Scientist: The target is an XRE family transcriptional regulator from Eubacterium, possibly a single domain of it: MFYYNIKESGKRIKELRKAKGLTQEKLSEKIGISCQGLKMIECGINGARIDTFVYLAEVLDTTIDYLVLGRSCMVIDDE

The starting design is a 92-residue minibinder: SRAEEIQSRIADLARENGFGDKARLFAELAARYGEEEAEKEMAKRFSAEEARKAVELAKLLFPFFDLVGDGGEDVDEDKAERILDAVERIFQ

How does it sit?

Colleague: Binder helix 1 lies against target Lys7 and Cys43 to Ile45. Helices 2 and 4 cover the target's stretch from Ser34 to Asn46, and a binder loop reaches target Arg17. These structures, and every gain, loss or neutral effect, are computational estimates rather than measurements.

Scientist: Binder Phe62, in helix 4, rests on target Gln36 and Met40. Would you expect p.Phe62Lys to destabilise the complex?

Colleague: No, the complex is predicted to be much more stable. Lys62 only grazes Gln36, but binder Ala58 and Glu28 gain hydrogen bonds to target Gln36 and Ser34, and binder Arg15 meets target Ile45. Binder Asp66 loses its salt bridge to target Lys39. A flexible, polar residue may let the neighbours settle better. This mutant becomes the parent, the design that further mutations build on.

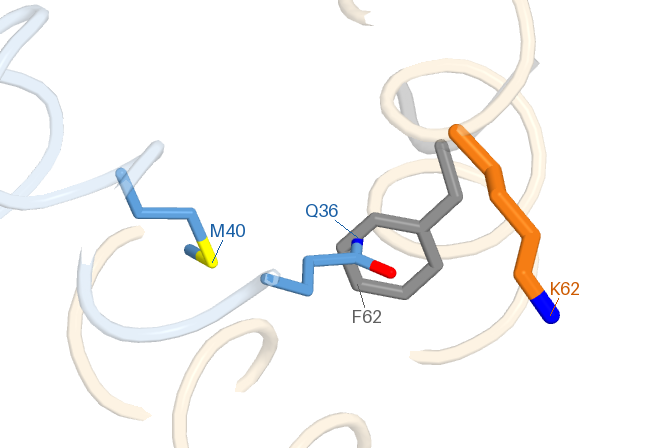
p.Phe62Lys beside target Gln36 and Met40, with the old side chain gray, the new one orange and target residues blue. Each close-up shows one of several predicted models, with close polar atoms joined by dashes; the text follows the consensus of the predictions, so the two can differ.

Scientist: With Lys62 just brushing target Gln36, does p.Lys62Leu leave binding unchanged?

Colleague: No, predicted binding drops sharply, and no reliable bound arrangement emerges. Both leucine and phenylalanine trail lysine, suggesting that this spot disfavors hydrophobic side chains.

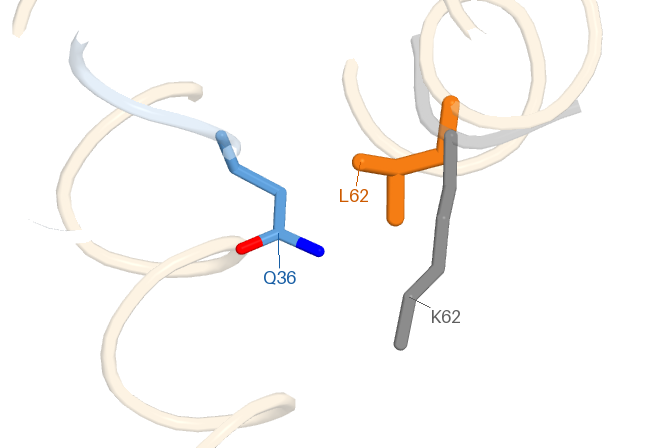
p.Lys62Leu beside target Gln36.

Scientist: Binder Glu28, in helix 2, contacts target Ile33 and hydrogen-bonds to the side chain and backbone of target Ser34. True or false: p.Glu28Gln strengthens binding.

Colleague: False; modelled binding gets much weaker. Gln28 keeps no lasting contact, and new hydrogen bonds elsewhere don't compensate. Glutamine is about the same size, so the charged carboxylate, a stronger hydrogen-bond acceptor, probably matters.

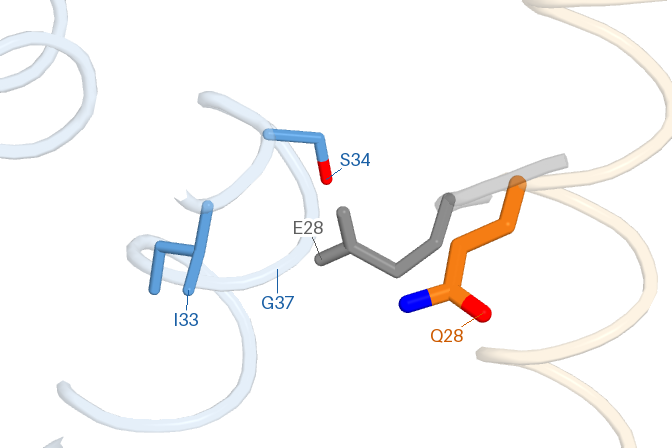
p.Glu28Gln near target Ile33, Ser34 and Gly37.

Scientist: Does p.Glu28Phe, replacing that same partner of target Ser34, strengthen the binder's hold?

Colleague: No, the predicted hold is far weaker, and the binder cannot be placed with confidence. Presumably a nonpolar ring cannot stand in for glutamate's hydrogen bonds.

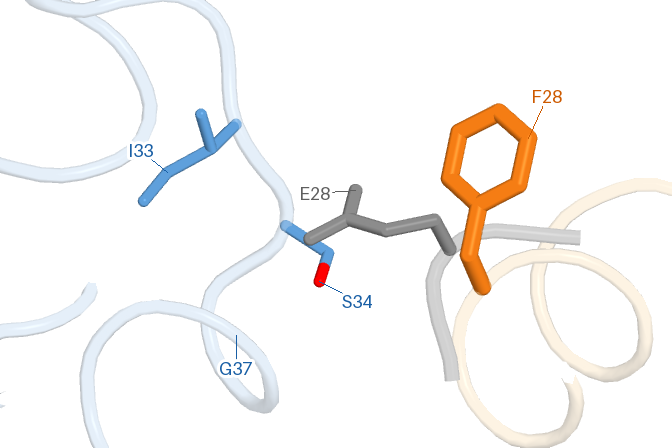
p.Glu28Phe near target Ile33, Ser34 and Gly37.

Scientist: Binder Ala31, further along helix 2, hardly reaches target Ser34. How does p.Ala31Gly change affinity?

Colleague: It is expected to lower it. Gly31 has no persistent target contact. So little contact is lost that glycine's tendency to loosen helices may be the better explanation.

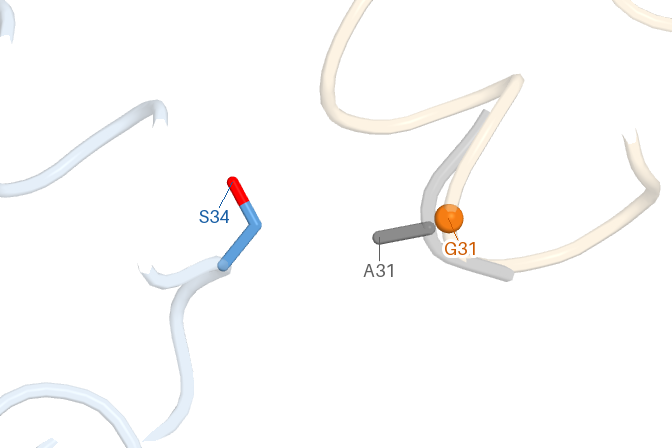
p.Ala31Gly beside target Ser34.

Scientist: Binder Ser8, in helix 1, hydrogen-bonds to target Lys7, while Ala23, in helix 2, skims target Met40. Where does p.Ser8Met with p.Ala23Val stand relative to the parent?

Colleague: Far behind in predicted binding. Met8 leans on Lys7 without the hydrogen bond, and Val23 presses against Met40. Among other losses, binder Glu28 no longer bonds to the target Ser34 backbone. Added bulk may shift the helices, but neither mutation can be blamed alone.

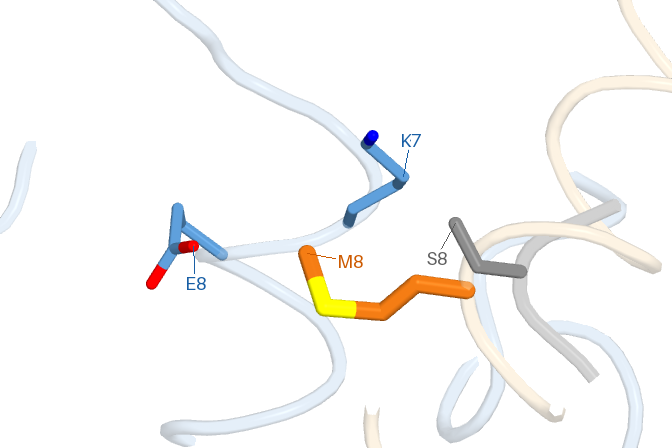
p.Ser8Met near target Lys7 and Glu8.

Scientist: Binder Leu61, in helix 4, nestles against target Met40 and Ile45. Would you expect p.Leu61Phe to destabilise the complex?

Colleague: Yes, computed stability falls greatly. Phe61 keeps both partners, and hydrogen bonds to target Asn46 appear, but binder Arg15, Arg24 and Glu28 lose contacts. The larger ring may wedge the surfaces out of register.

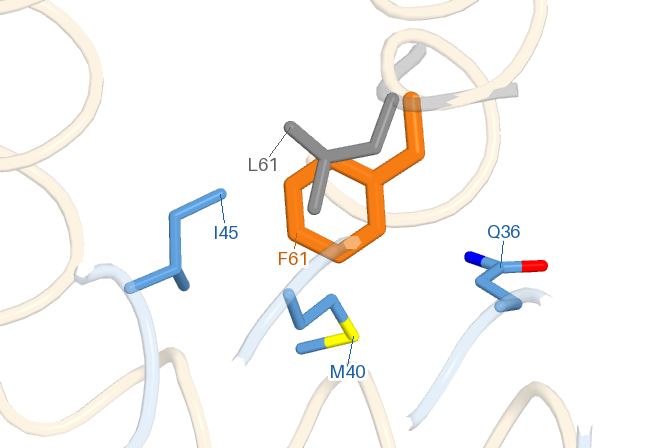
p.Leu61Phe among target Gln36, Met40 and Ile45.

Scientist: The binder's loop residue Asp70 forms salt bridges with target Lys14 and Arg17 and contacts Lys18, though target Glu42 is close. Does p.Asp70Leu leave binding unchanged?

Colleague: No, predicted binding falls steeply, with no dependable docking. Leucine cannot pair with that positive patch, whose attraction for aspartate probably outweighs any repulsion from Glu42.

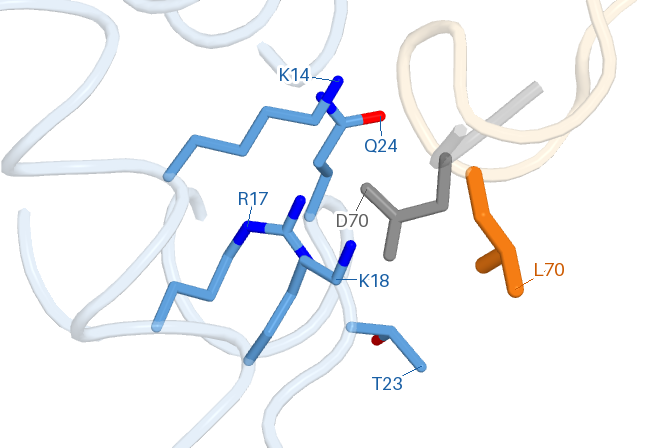
p.Asp70Leu near target Lys14, Arg17 and Lys18.

Scientist: Binder Phe65, in helix 4, lies among target Gln36, Lys39, Met40, Cys43 and Ile45. True or false: p.Phe65Tyr strengthens binding.

Colleague: False; binding is predicted to be far weaker. Tyr65 keeps the same neighbours, but binder Leu61 loses target Met40 and binder Arg15 loses target Ile45. The added hydroxyl may be costly to fit and bury.

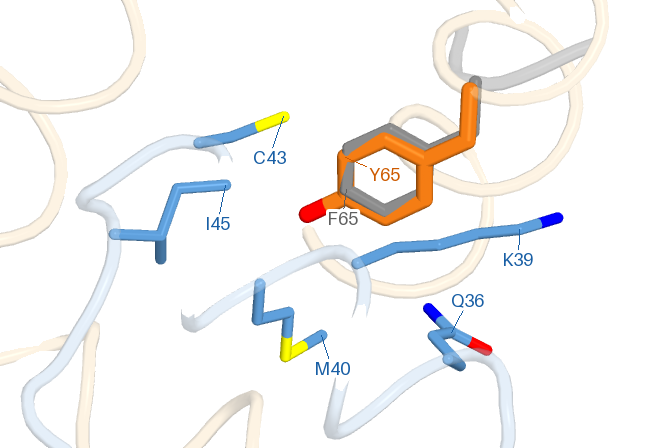
p.Phe65Tyr among target Gln36, Lys39, Met40, Cys43 and Ile45.

Scientist: Binder Ser8 bonds to target Lys7, and binder Asp70 to the positive patch. Does p.Ser8Asp with p.Asp70Tyr strengthen the hold?

Colleague: No, the modelled hold weakens greatly. Asp8 scarcely meets Lys7, and Tyr70 finds no stable partner. Losing the salt bridges is a plausible cause, as with leucine, though the two mutations' effects aren't separated here.

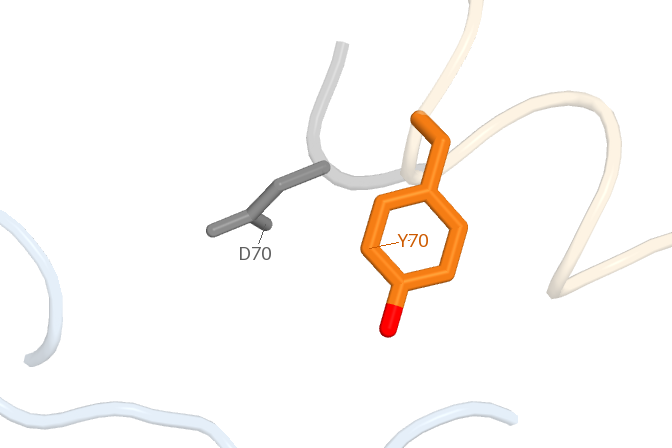
p.Asp70Tyr, with the old binder laid onto the new pose and no target residue close enough to draw.

Scientist: Binder Ala27, in helix 2, touches target Gln36, and the loop's Gly71 grazes target Lys14 and Lys18. How does p.Ala27Val with p.Gly71Asp change affinity?

Colleague: It raises predicted affinity. Val27 now also reaches target Met40, and Asp71 forms a salt bridge with Lys18. Binder Asp70 gains a backbone hydrogen bond to Lys14, while binder Phe65 loses target Ile45. Fuller packing, charge pairing or both could be responsible. This double mutant becomes the parent.

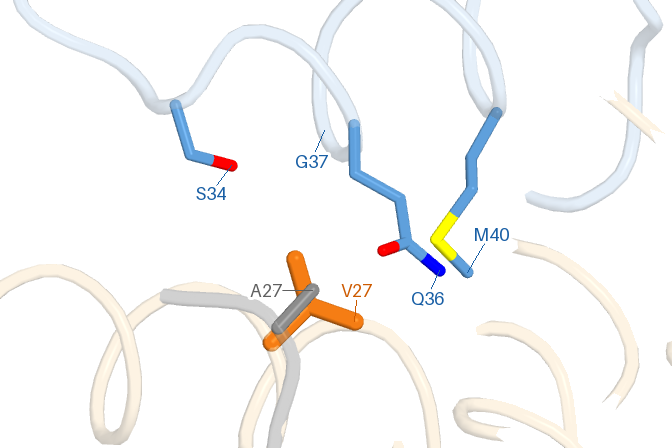
p.Ala27Val near target Ser34, Gln36, Gly37 and Met40.

Scientist: Binder Arg24, in helix 2, stretches over target Gly37, Met40 and Asn46. Where does p.Arg24Phe stand relative to the parent?

Colleague: Ahead in computed binding, so it becomes the new parent. Phe24 keeps those contacts and adds target Ile41. A flat, nonpolar ring probably suits the surface left open by Gly37 and bordered by hydrophobic side chains.

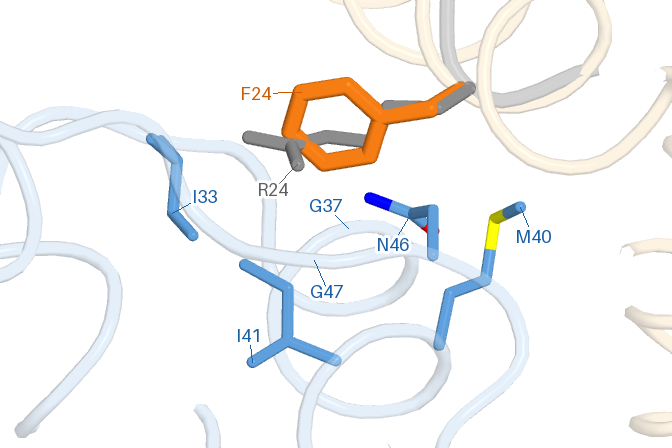
p.Arg24Phe among target Gly37, Met40, Ile41 and Asn46.

Scientist: Binder Glu28 still engages target Ile33 and Ser34. Would you expect p.Glu28Arg to destabilise the complex?

Colleague: Yes, severe destabilisation is predicted. Arg28 loses those contacts and sits near target Arg49. Repulsion probably compounds the loss of the carboxylate, which glutamine and phenylalanine also lack.

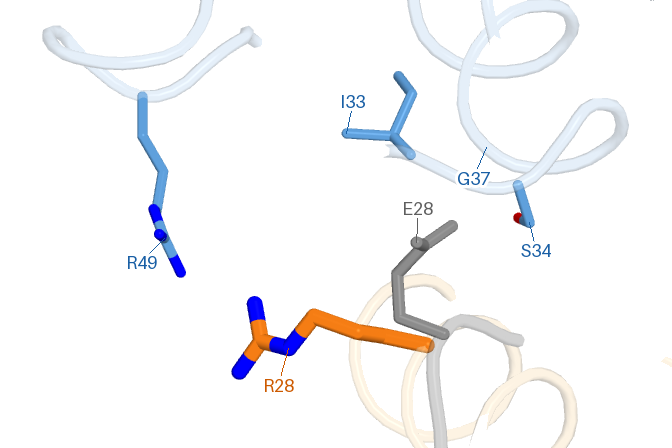
p.Glu28Arg near target Ile33, Ser34 and Arg49.

Scientist: Binder Ala23 skims target Met40, and binder Leu61 sits against target Met40 and Ile45. Does p.Ala23Gly with p.Leu61Ala leave binding unchanged?

Colleague: No, expected binding goes far down. Gly23 still skims Met40, but Ala61 only brushes target Gln36 and Ile45, and new contacts from helix 1 don't make up the difference. A cavity at binder position 61, a looser helix 2 or both may explain it.

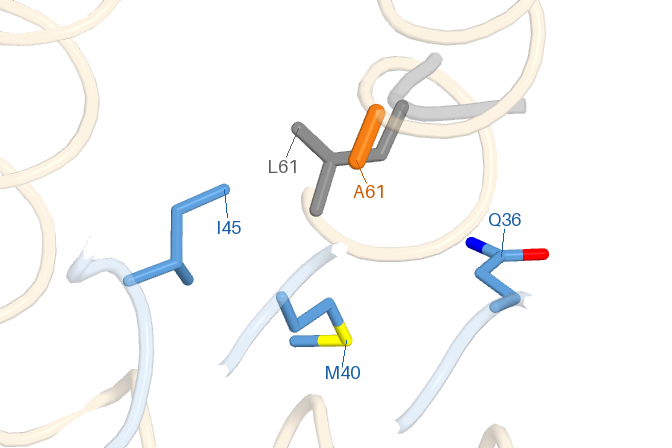
p.Leu61Ala near target Gln36, Met40 and Ile45.

Scientist: Binder Arg15, in helix 1, contacts target Ile6, Lys7 and Ile45 and hydrogen-bonds to the target Gly44 backbone. True or false: p.Arg15Val strengthens binding.

Colleague: False; predicted binding is essentially unchanged, and the parent keeps arginine. Val15 makes only glancing contact with Gly44 and Ile45. Relief from repulsion with Lys7 may offset the lost interactions.

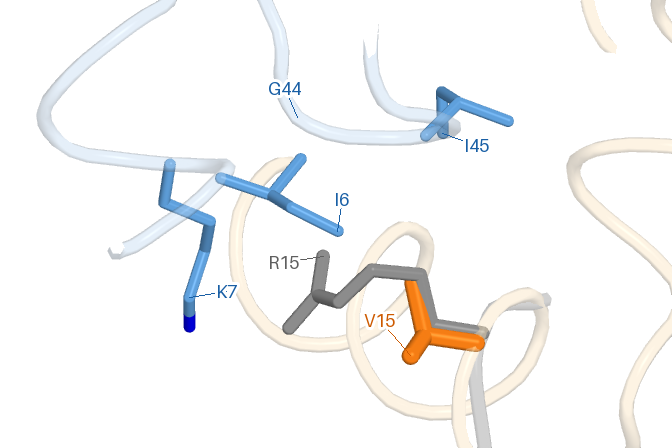
p.Arg15Val near target Ile6, Lys7, Gly44 and Ile45.

Scientist: Binder Phe24 covers target Gly37, Met40, Ile41 and Asn46. Does p.Phe24Ile strengthen the hold?

Colleague: No, modelled binding is much weaker. Ile24 touches the same residues, so its partners alone don't explain this. Binder Val27 loses target Met40 and binder Arg15 loses target Ile45, hinting that a branched side chain seats less well than a flat one.

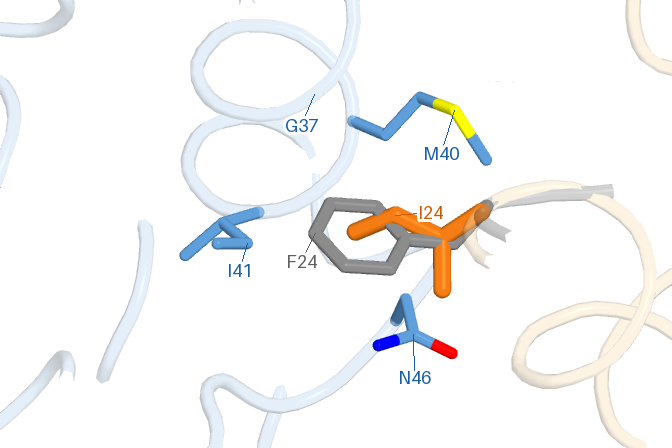
p.Phe24Ile among target Gly37, Met40, Ile41 and Asn46.

Scientist: Which design comes out best overall?

Colleague: The one carrying p.Arg24Phe, p.Ala27Val, p.Phe62Lys and p.Gly71Asp. Its interface is confidently modelled, and its predicted binding is far better than the starting design's: SRAEEIQSRIADLARENGFGDKAFLFVELAARYGEEEAEKEMAKRFSAEEARKAVELAKLLKPFFDLVGDDGEDVDEDKAERILDAVERIFQ

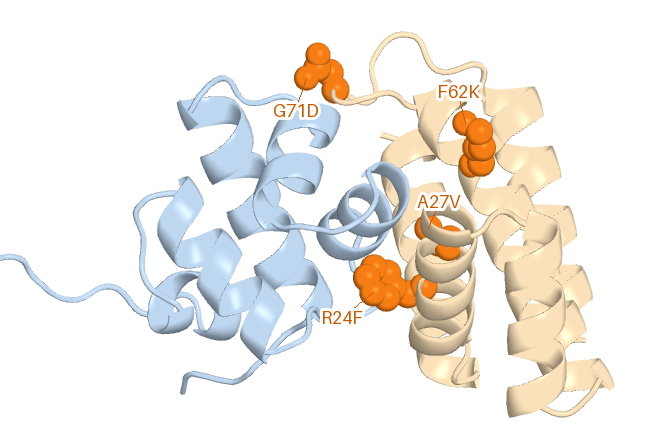
The final complex, with the target pale blue, the binder pale orange and side chains that differ from the start as orange spheres.

Scientist: What does this target want from a binder?

Colleague: The predictions favor a closely fitted nonpolar centre around target Met40, made of binder Phe24, Leu61 and Phe65. Shape matters, since isoleucine at 24, phenylalanine at 61 and tyrosine at 65 keep their neighbours yet fare much worse.

Around that centre, they favor acidic binder residues: Glu28 for target Ser34, and Asp70 for target Lys14 and Arg17. Binder Val27 and Asp71 help as a pair, with their separate shares unknown. Binder position 62 does best with lysine, while 15 tolerates valine despite losing contacts.

They argue against removing the carboxylate at binder position 28 or 70, putting a large hydrophobic residue at 62, enlarging Leu61 or Phe65, and swapping helix 2 alanines for glycine, most clearly at 31.